# Designing an antibody Fv against a STAS domain-containing protein

The target is a STAS domain-containing protein from an unclassified Amycolatopsis.

Target sequence: MARSFKNIDTSGRSSLAVETRHPRPGQALVMVGGEVDLATAPRLADEVNALCRTPHHSVVVDLSGVNFLSVRGIAVLLSLQRHCREASTELSLIFSPAVRRILERLDSSEFFATSELLRPAPMRTGPSCRA

Starting Fv, numbered sequentially along each chain: VH: QVQLQESGAELVRPGASVKLSCKASGYDITEYTMNWVKQRPGQGLEWIGNIYPSDGDTNYNQKFKDKATLTVDKSSNTAYIQLSSPTSEDSAVYYCTRGLVVHPYWGQGTTLTVSA VL: DIQLTQSPALMSASPGEKVTMTCSASSSVDAIYWYQQKPRSSPKPWIYLTDNLESGVPARFSGSGSGTSYSLTISSMEAEDAATYYCQQLYGYYLTFGGGTKLELK

Modelled complex:
Amino acid sequence: MARSFKNIDTSGRSSLAVETRHPRPGQALVMVGGEVDLATAPRLADEVNALCRTPHHSVVVDLSGVNFLSVRGIAVLLSLQRHCREASTELSLIFSPAVRRILERLDSSEFFATSELLRPAPMRTGPSCRA
Amino acid sequence: QVQLQESGAELVRPGASVKLSCKASGYDITEYTMNWVKQRPGQGLEWIGNIYPSDGDTNYNQKFKDKATLTVDKSSNTAYIQLSSPTSEDSAVYYCTRGLVVHPYWGQGTTLTVSA
Amino acid sequence: DIQLTQSPALMSASPGEKVTMTCSASSSVDAIYWYQQKPRSSPKPWIYLTDNLESGVPARFSGSGSGTSYSLTISSMEAEDAATYYCQQLYGYYLTFGGGTKLELK
């Protein structure tokens, strides 16, 4: 299930871009940009649902280009996480700083603790002996 | 495992301030919002307010702004609700519940009776 | 302030019947949460974020809706489903509960 980029302009104030790539068999990469809000979250849900109709070993959802995530958007991500868990698909989520801040303010960071791809800060710390 | 253990039933006279507690175990109380909910006998659920214990930030239902005060003691992992000048309208079960978006945990409830 | 209106306030269903109850919001909300409460018990989280069942909730339950109109459905009533159901919304950090729907076994 490969889909080209989708750009959604629902109000002139928010837009959503979603691109799904399949770098190799059994892998999906979903690139998301813009705002995931009440108006655009259904489009993200449609893309995610279409993705879930095909078996995958791993799915990466890259939200690094997302600058707003509503509660409706959190719901879409949780639904994906539940599907992947049930299908034994490895899910990785990459959050932008803005999304991470929103999740912290909504007591929601822990929902994604097992799926969030944690990236060490490159070149900031180097090899470290800290425990 | 997360548990919220509330204080035992209270019987107070009108006007005597009362403080109910909710002790959290299985997690650090500073990590999540704590809500308080009121339920009068035979009636529905009414949100009183919440507190984010990390910084003490509070949000109140306007109906309870002058009635309830929410606090936290981080060292004992315990949240509190204090009710000022109780009347018979304050007789209810008071629940604490953790979280805003998913996986809320509920205490067992504390029955408060305000009688003359 | 967002108000939630649950309908009906009271309903009955026989075993095997499909049950649908509604929660209407005074303005658009992102999601609705549902709680089940039986007599002498605390409310139990039942459905979160509109359509996600809490752990242990039977598959005969479902939630749906968007905007201002939401529902909880039981595909086939069972005796243990008799309870009061409350809807709840979150706006910013503020919660609002609906008035409840009492579901009785007929």

All structures and binding effects here are computed, not measured.

## 1. Heavy V102M + heavy H103A + light L49Y

Is this candidate predicted to bind worse than the starting design?

Prediction: Yes, it is worse. Originally, heavy V102 in CDR-H3 rests against target F111, heavy H103 makes no lasting contact, and light L49 in CDR-L2 grazes target V71 and L78. The candidate cannot be placed reliably on the target, so no single mutation can be blamed. The starting design remains the running best.

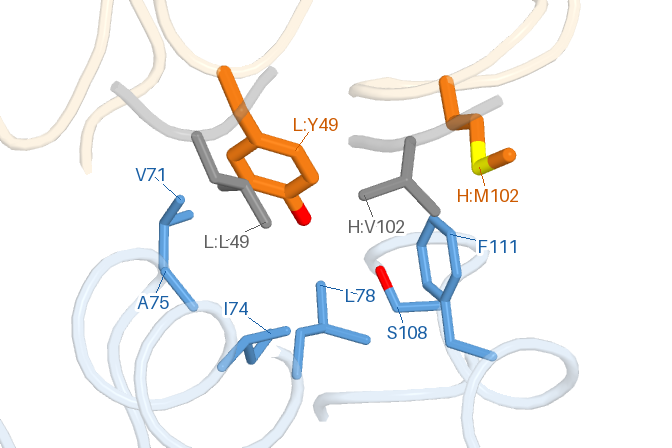
Light L49Y and heavy V102M near target V71, L78 and F111, with old side chains gray, new ones orange and target residues blue. The close-ups each come from a single predicted structure, whose polar contacts are dashed; the text goes by what most predictions agree on, which may be fewer bonds.

## 2. Light V29W

True or false: compared with the running best, light V29W changes predicted binding very little.

Prediction: True. This CDR-L1 valine only brushes target L38, and tryptophan only brushes L38 and R72. The large ring apparently finds little surface to bury, and the mutation is not kept.

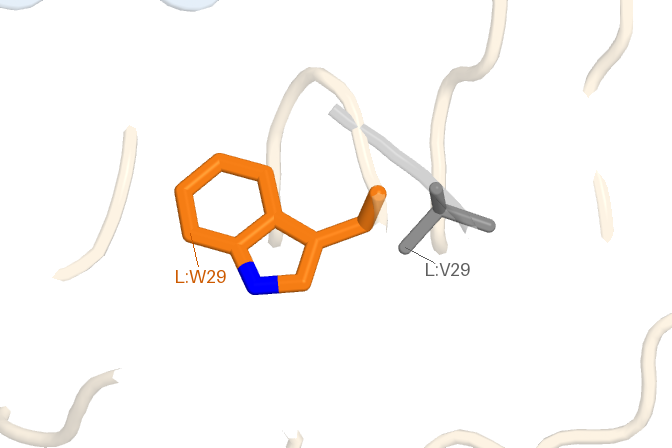
Light V29W, with no target residue close enough to draw.

## 3. Heavy V102F

Does heavy V102F help or hurt predicted binding?

Prediction: It helps. Valine in this CDR-H3 position lies against target F111, while phenylalanine also reaches I74 and S108. The ring probably covers this largely hydrophobic helical patch better, outweighing heavy V101's lost contact with F111. This candidate becomes the running best.

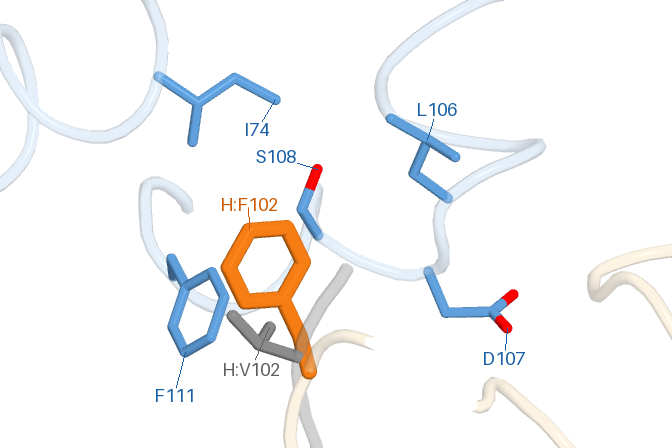
Heavy V102F beside target I74, S108 and F111, with the old binder overlaid on the new pose.

## 4. Heavy E31Y + heavy T33N + heavy Y52E

In the model, do these mutations tighten or loosen the complex?

Prediction: They loosen it greatly. Beforehand, heavy E31 in CDR-H1 skims target E104, heavy T33 hydrogen-bonds to the backbone of target R105, and heavy Y52 in CDR-H2 lies against R105. Afterwards, no dependable pose emerges. Disturbing the residues around R105 may be costly, but the effects cannot be separated. The set is dropped.

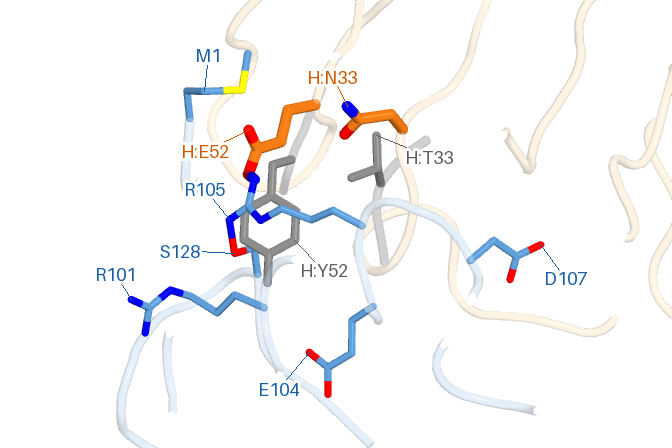
Heavy Y52E and T33N near target E104, R105 and D107.

## 5. Light Y93H

Is the light Y93H candidate expected to bind worse than the running best?

Prediction: Yes, it is worse. This CDR-L3 tyrosine sits against target R105 and L106, and with histidine the binding pose becomes uncertain. The smaller, more polar ring may cover those side chains less well. Tyrosine stays.

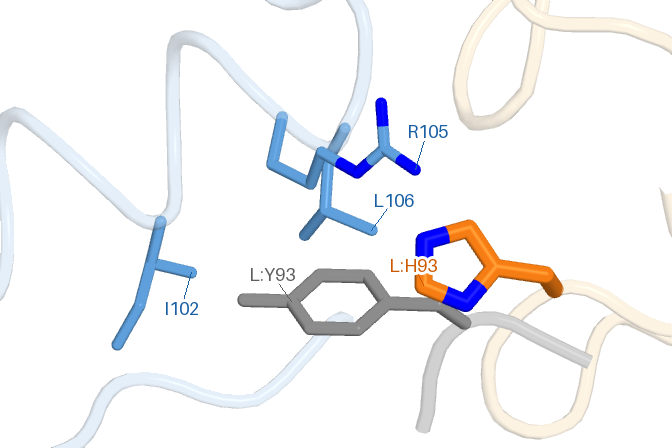
Light Y93H near target I102, R105 and L106.

## 6. Heavy T33Y

True or false: heavy T33Y changes predicted binding very little.

Prediction: False; binding improves greatly. Threonine in CDR-H1 hydrogen-bonds to the backbone of target R105, whereas tyrosine both hydrogen-bonds to R105 and lies against it, a pairing well suited to arginine. Heavy D55 gains a salt bridge to R105, and heavy V101 and F102 gain backbone hydrogen bonds to target D107, though heavy H103 leaves target F111. The benefit probably comes from this whole network. The candidate is the new running best.

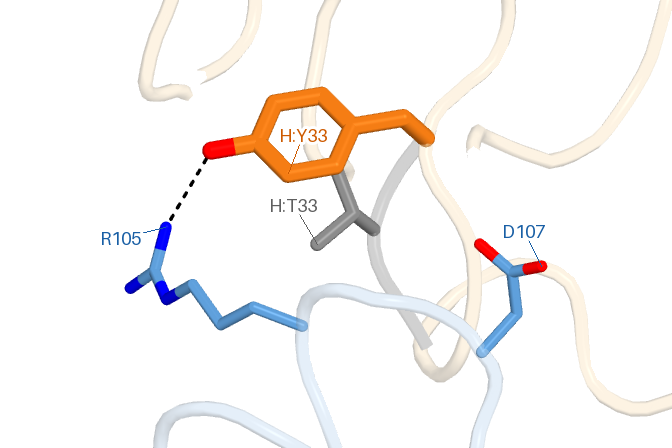
Heavy T33Y beside target R105 and D107.

## 7. Heavy Y33S + light A31V + light G92M

Does this combination help or hurt modelled binding?

Prediction: Neither. Heavy S33 gives up tyrosine's hold on target R105 and hydrogen-bonds to D107 instead. Light V31 in CDR-L1 settles against target V71, which alanine only grazes. Light M92 in CDR-L3 meets target F68, whereas glycine skims L106.

Heavy Y32 and Y52 gain hydrogen bonds to target E110 and the R105 backbone, respectively. Meanwhile, heavy V101 and F102 lose theirs to D107, as does light N52 to target R82. Gains and losses seem to cancel, so heavy Y33 is not the only workable option. The running best is unchanged.

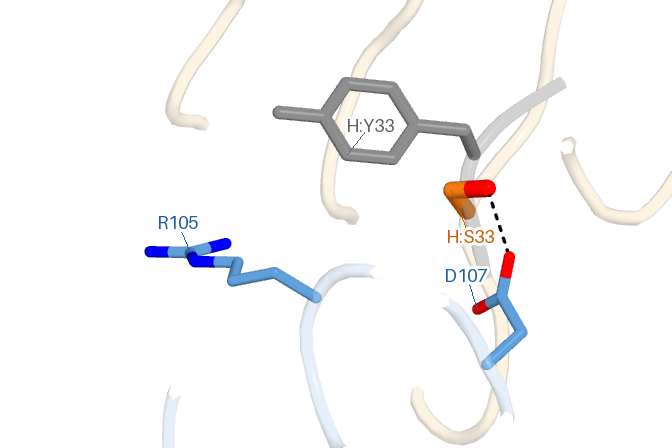
Heavy Y33S beside target R105 and D107.

## 8. Light Y93F

In the computational model, does light Y93F tighten or loosen the complex?

Prediction: It loosens the complex. Without the hydroxyl, this CDR-L3 ring leaves target L106 and only brushes R105. Heavy Y33 also stops resting on R105 and heavy F102 loses target I74, while light D30 loses a hydrogen bond to the target R72 backbone. New contacts from heavy V101 to target V71 and heavy F102 to D107 do not appear to compensate.

Since histidine also fares worse, tyrosine's size and hydroxyl may both matter, although no hydrogen bond from that hydroxyl to the target is evident. Tyrosine is retained.

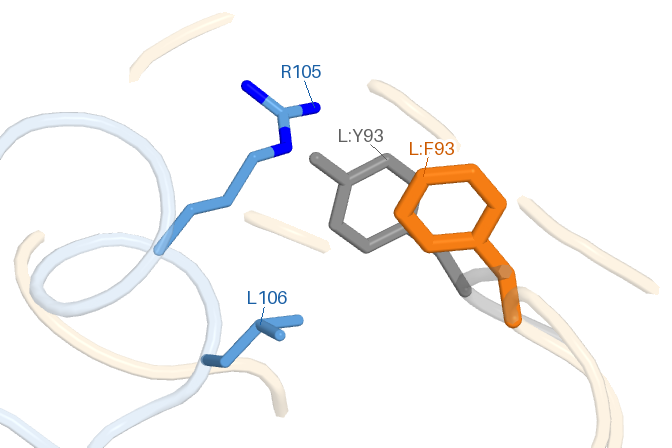
Light Y93F beside target R105 and L106.

## 9. Light D30E

Is the light D30E candidate predicted to bind worse than the running best?

Prediction: No, it is equivalent. In CDR-L1, glutamate keeps aspartate's charge, its contact with target V71 and its hydrogen bonds to R72, but no longer nestles against R72. The pose shifts: light V29 gains a backbone hydrogen bond to R72, while heavy F102 loses target I74 and light Y93 loses L106. The longer acid seems only to redistribute contacts, and aspartate stays.

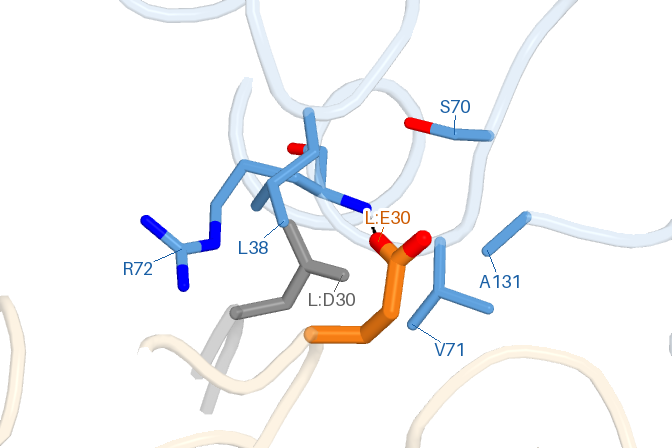
Light D30E near target V71 and R72, with the old binder overlaid on the new pose.

## 10. Heavy Y32K

True or false: heavy Y32K leaves predicted binding about where it is.

Prediction: False; binding deteriorates. This CDR-H1 tyrosine rests against D107 in a target loop. Lysine keeps that contact and adds a salt bridge, but heavy L100 and V101 lose their backbone hydrogen bonds to D107, and V101 loses target L106. The charge pair is apparently a poor trade for the ring and that CDR-H3 grip. It is not kept.

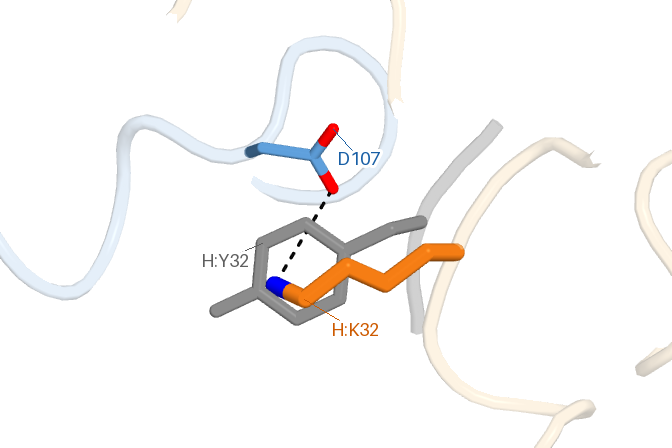
Heavy Y32K beside target D107.

## 11. Heavy Y32S

Does heavy Y32S help or hurt computed binding?

Prediction: It hurts. Serine retains a hydroxyl but hardly reaches target D107. Together with the lysine result, this suggests that the broad tyrosine ring matters more here than polarity or opposite charge. Heavy Y32 remains.

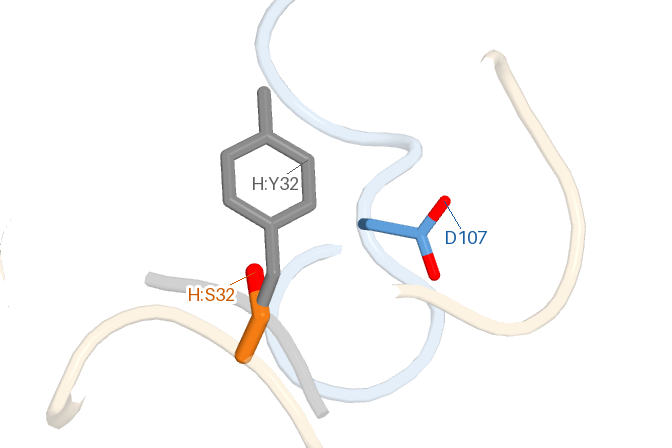
Heavy Y32S beside target D107.

## 12. Heavy V101Y

Does heavy V101Y tighten or loosen the modelled complex?

Prediction: It loosens it greatly. This CDR-H3 valine fits against target L106 while its backbone hydrogen-bonds to D107. With tyrosine, the model finds no trustworthy pose. The site may be too cramped for a ring, even though neighbouring position 102 accepts one. Valine stays.

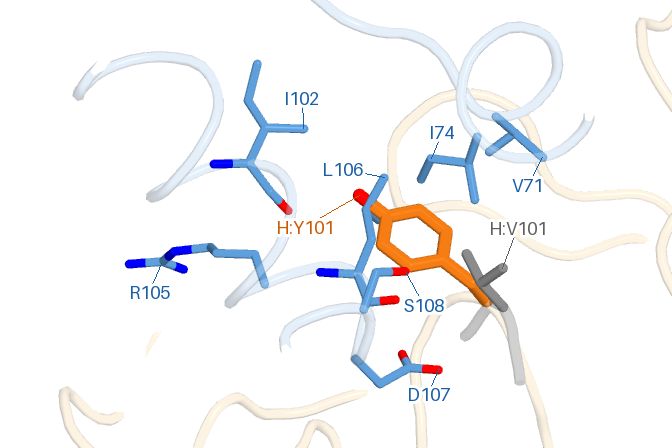
Heavy V101Y near target V71, I74, L106 and D107, with the candidate overlaid on the earlier pose.

## 13. Heavy P104I + light A31V + light Y91G

Is this candidate expected to bind worse than the running best?

Prediction: No, it is better. Light V31 again makes a hydrophobic contact with target V71, which alanine scarcely reaches, although light D30 loses its hydrogen bond to the target R72 backbone. Heavy 104 in CDR-H3 and light 91 in CDR-L3 have no lasting target contact before or after, but could influence loop shape. Light A31V also appears in the neutral candidate 7 and is never tested alone, so credit belongs to the combination. It becomes the running best.

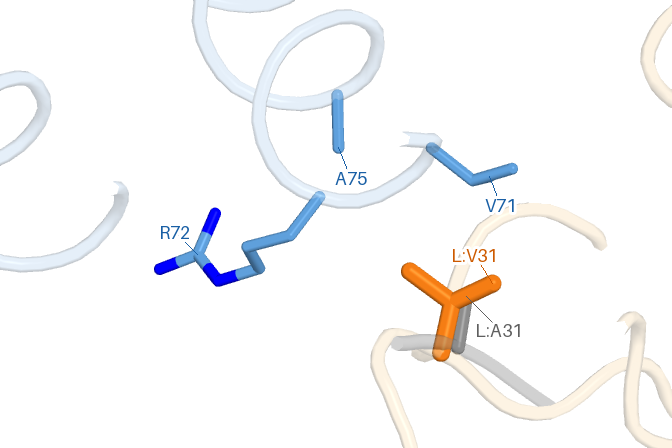
Light A31V beside target V71, R72 and A75.

## 14. Heavy S54K + light G92M + light Y94P

True or false: these mutations change predicted binding very little.

Prediction: False; binding deteriorates greatly. Heavy 54 in CDR-H2 and light 94 in CDR-L3 make no stable target contact in either form. Light 92 goes from skimming target L106 to resting on K6, near the target's N-terminus. Light G91 also meets K6, and heavy L100 and light L95 meet target F5.

Meanwhile, light Y48, L90 and Y93 lose their contacts with target R82, V71 and R105, respectively. The N-terminal contacts seem a poor substitute for these helical ones, though the responsible mutation is unclear. The set is dropped.

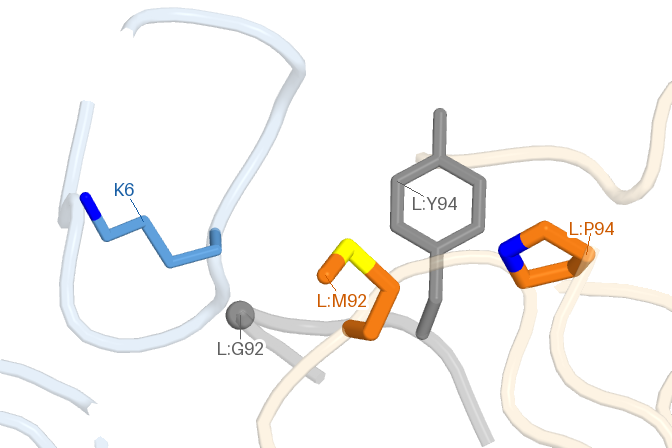
Light G92M and Y94P near target K6, with the old binder overlaid on the new pose.

## Which design comes out best?

Candidate 13 carries heavy T33Y + V102F + P104I and light A31V + Y91G. It has a confidently modelled interface and is predicted to bind far better than the starting design.

Final sequence: VH: QVQLQESGAELVRPGASVKLSCKASGYDITEYYMNWVKQRPGQGLEWIGNIYPSDGDTNYNQKFKDKATLTVDKSSNTAYIQLSSPTSEDSAVYYCTRGLVFHIYWGQGTTLTVSA VL: DIQLTQSPALMSASPGEKVTMTCSASSSVDVIYWYQQKPRSSPKPWIYLTDNLESGVPARFSGSGSGTSYSLTISSMEAEDAATYYCQQLGGYYLTFGGGTKLELK

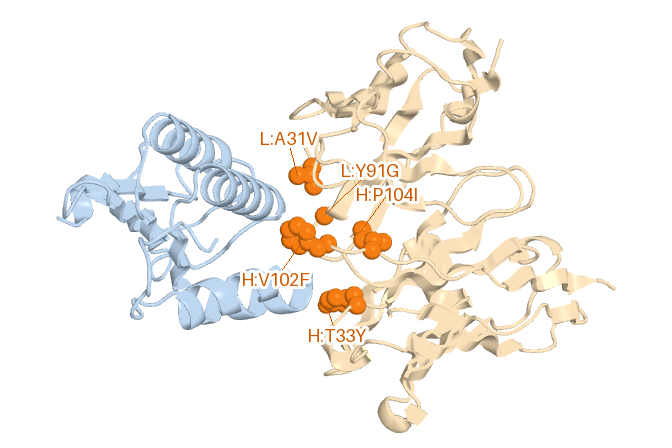
The final complex, with the target pale blue, the binder pale orange and side chains that differ from the start as orange spheres.

## What does this target want from a binder?

The predictions favor surrounding target R105 with tyrosines (heavy Y33 and Y52, light Y93) and acids (heavy D55 and D57). Target D107 takes backbone hydrogen bonds from heavy L100, V101 and F102, with the heavy Y32 ring alongside.

Hydrophobic side chains need to be sized to their sites: aliphatic heavy L100 and V101 against target L106, and aromatic heavy F102 against I74, L78, S108 and F111. Light V31 and L90 cover target V71, and light L49 covers A75. Polar light Y48 and N52 hydrogen-bond to target R82, and either acid serves at light 30 beside R72.

The predictions disfavor tyrosine at heavy 101, lysine or serine at heavy 32, and histidine or phenylalanine at light 93. They also caution against gaining a salt bridge or an N-terminal contact at the expense of the existing network.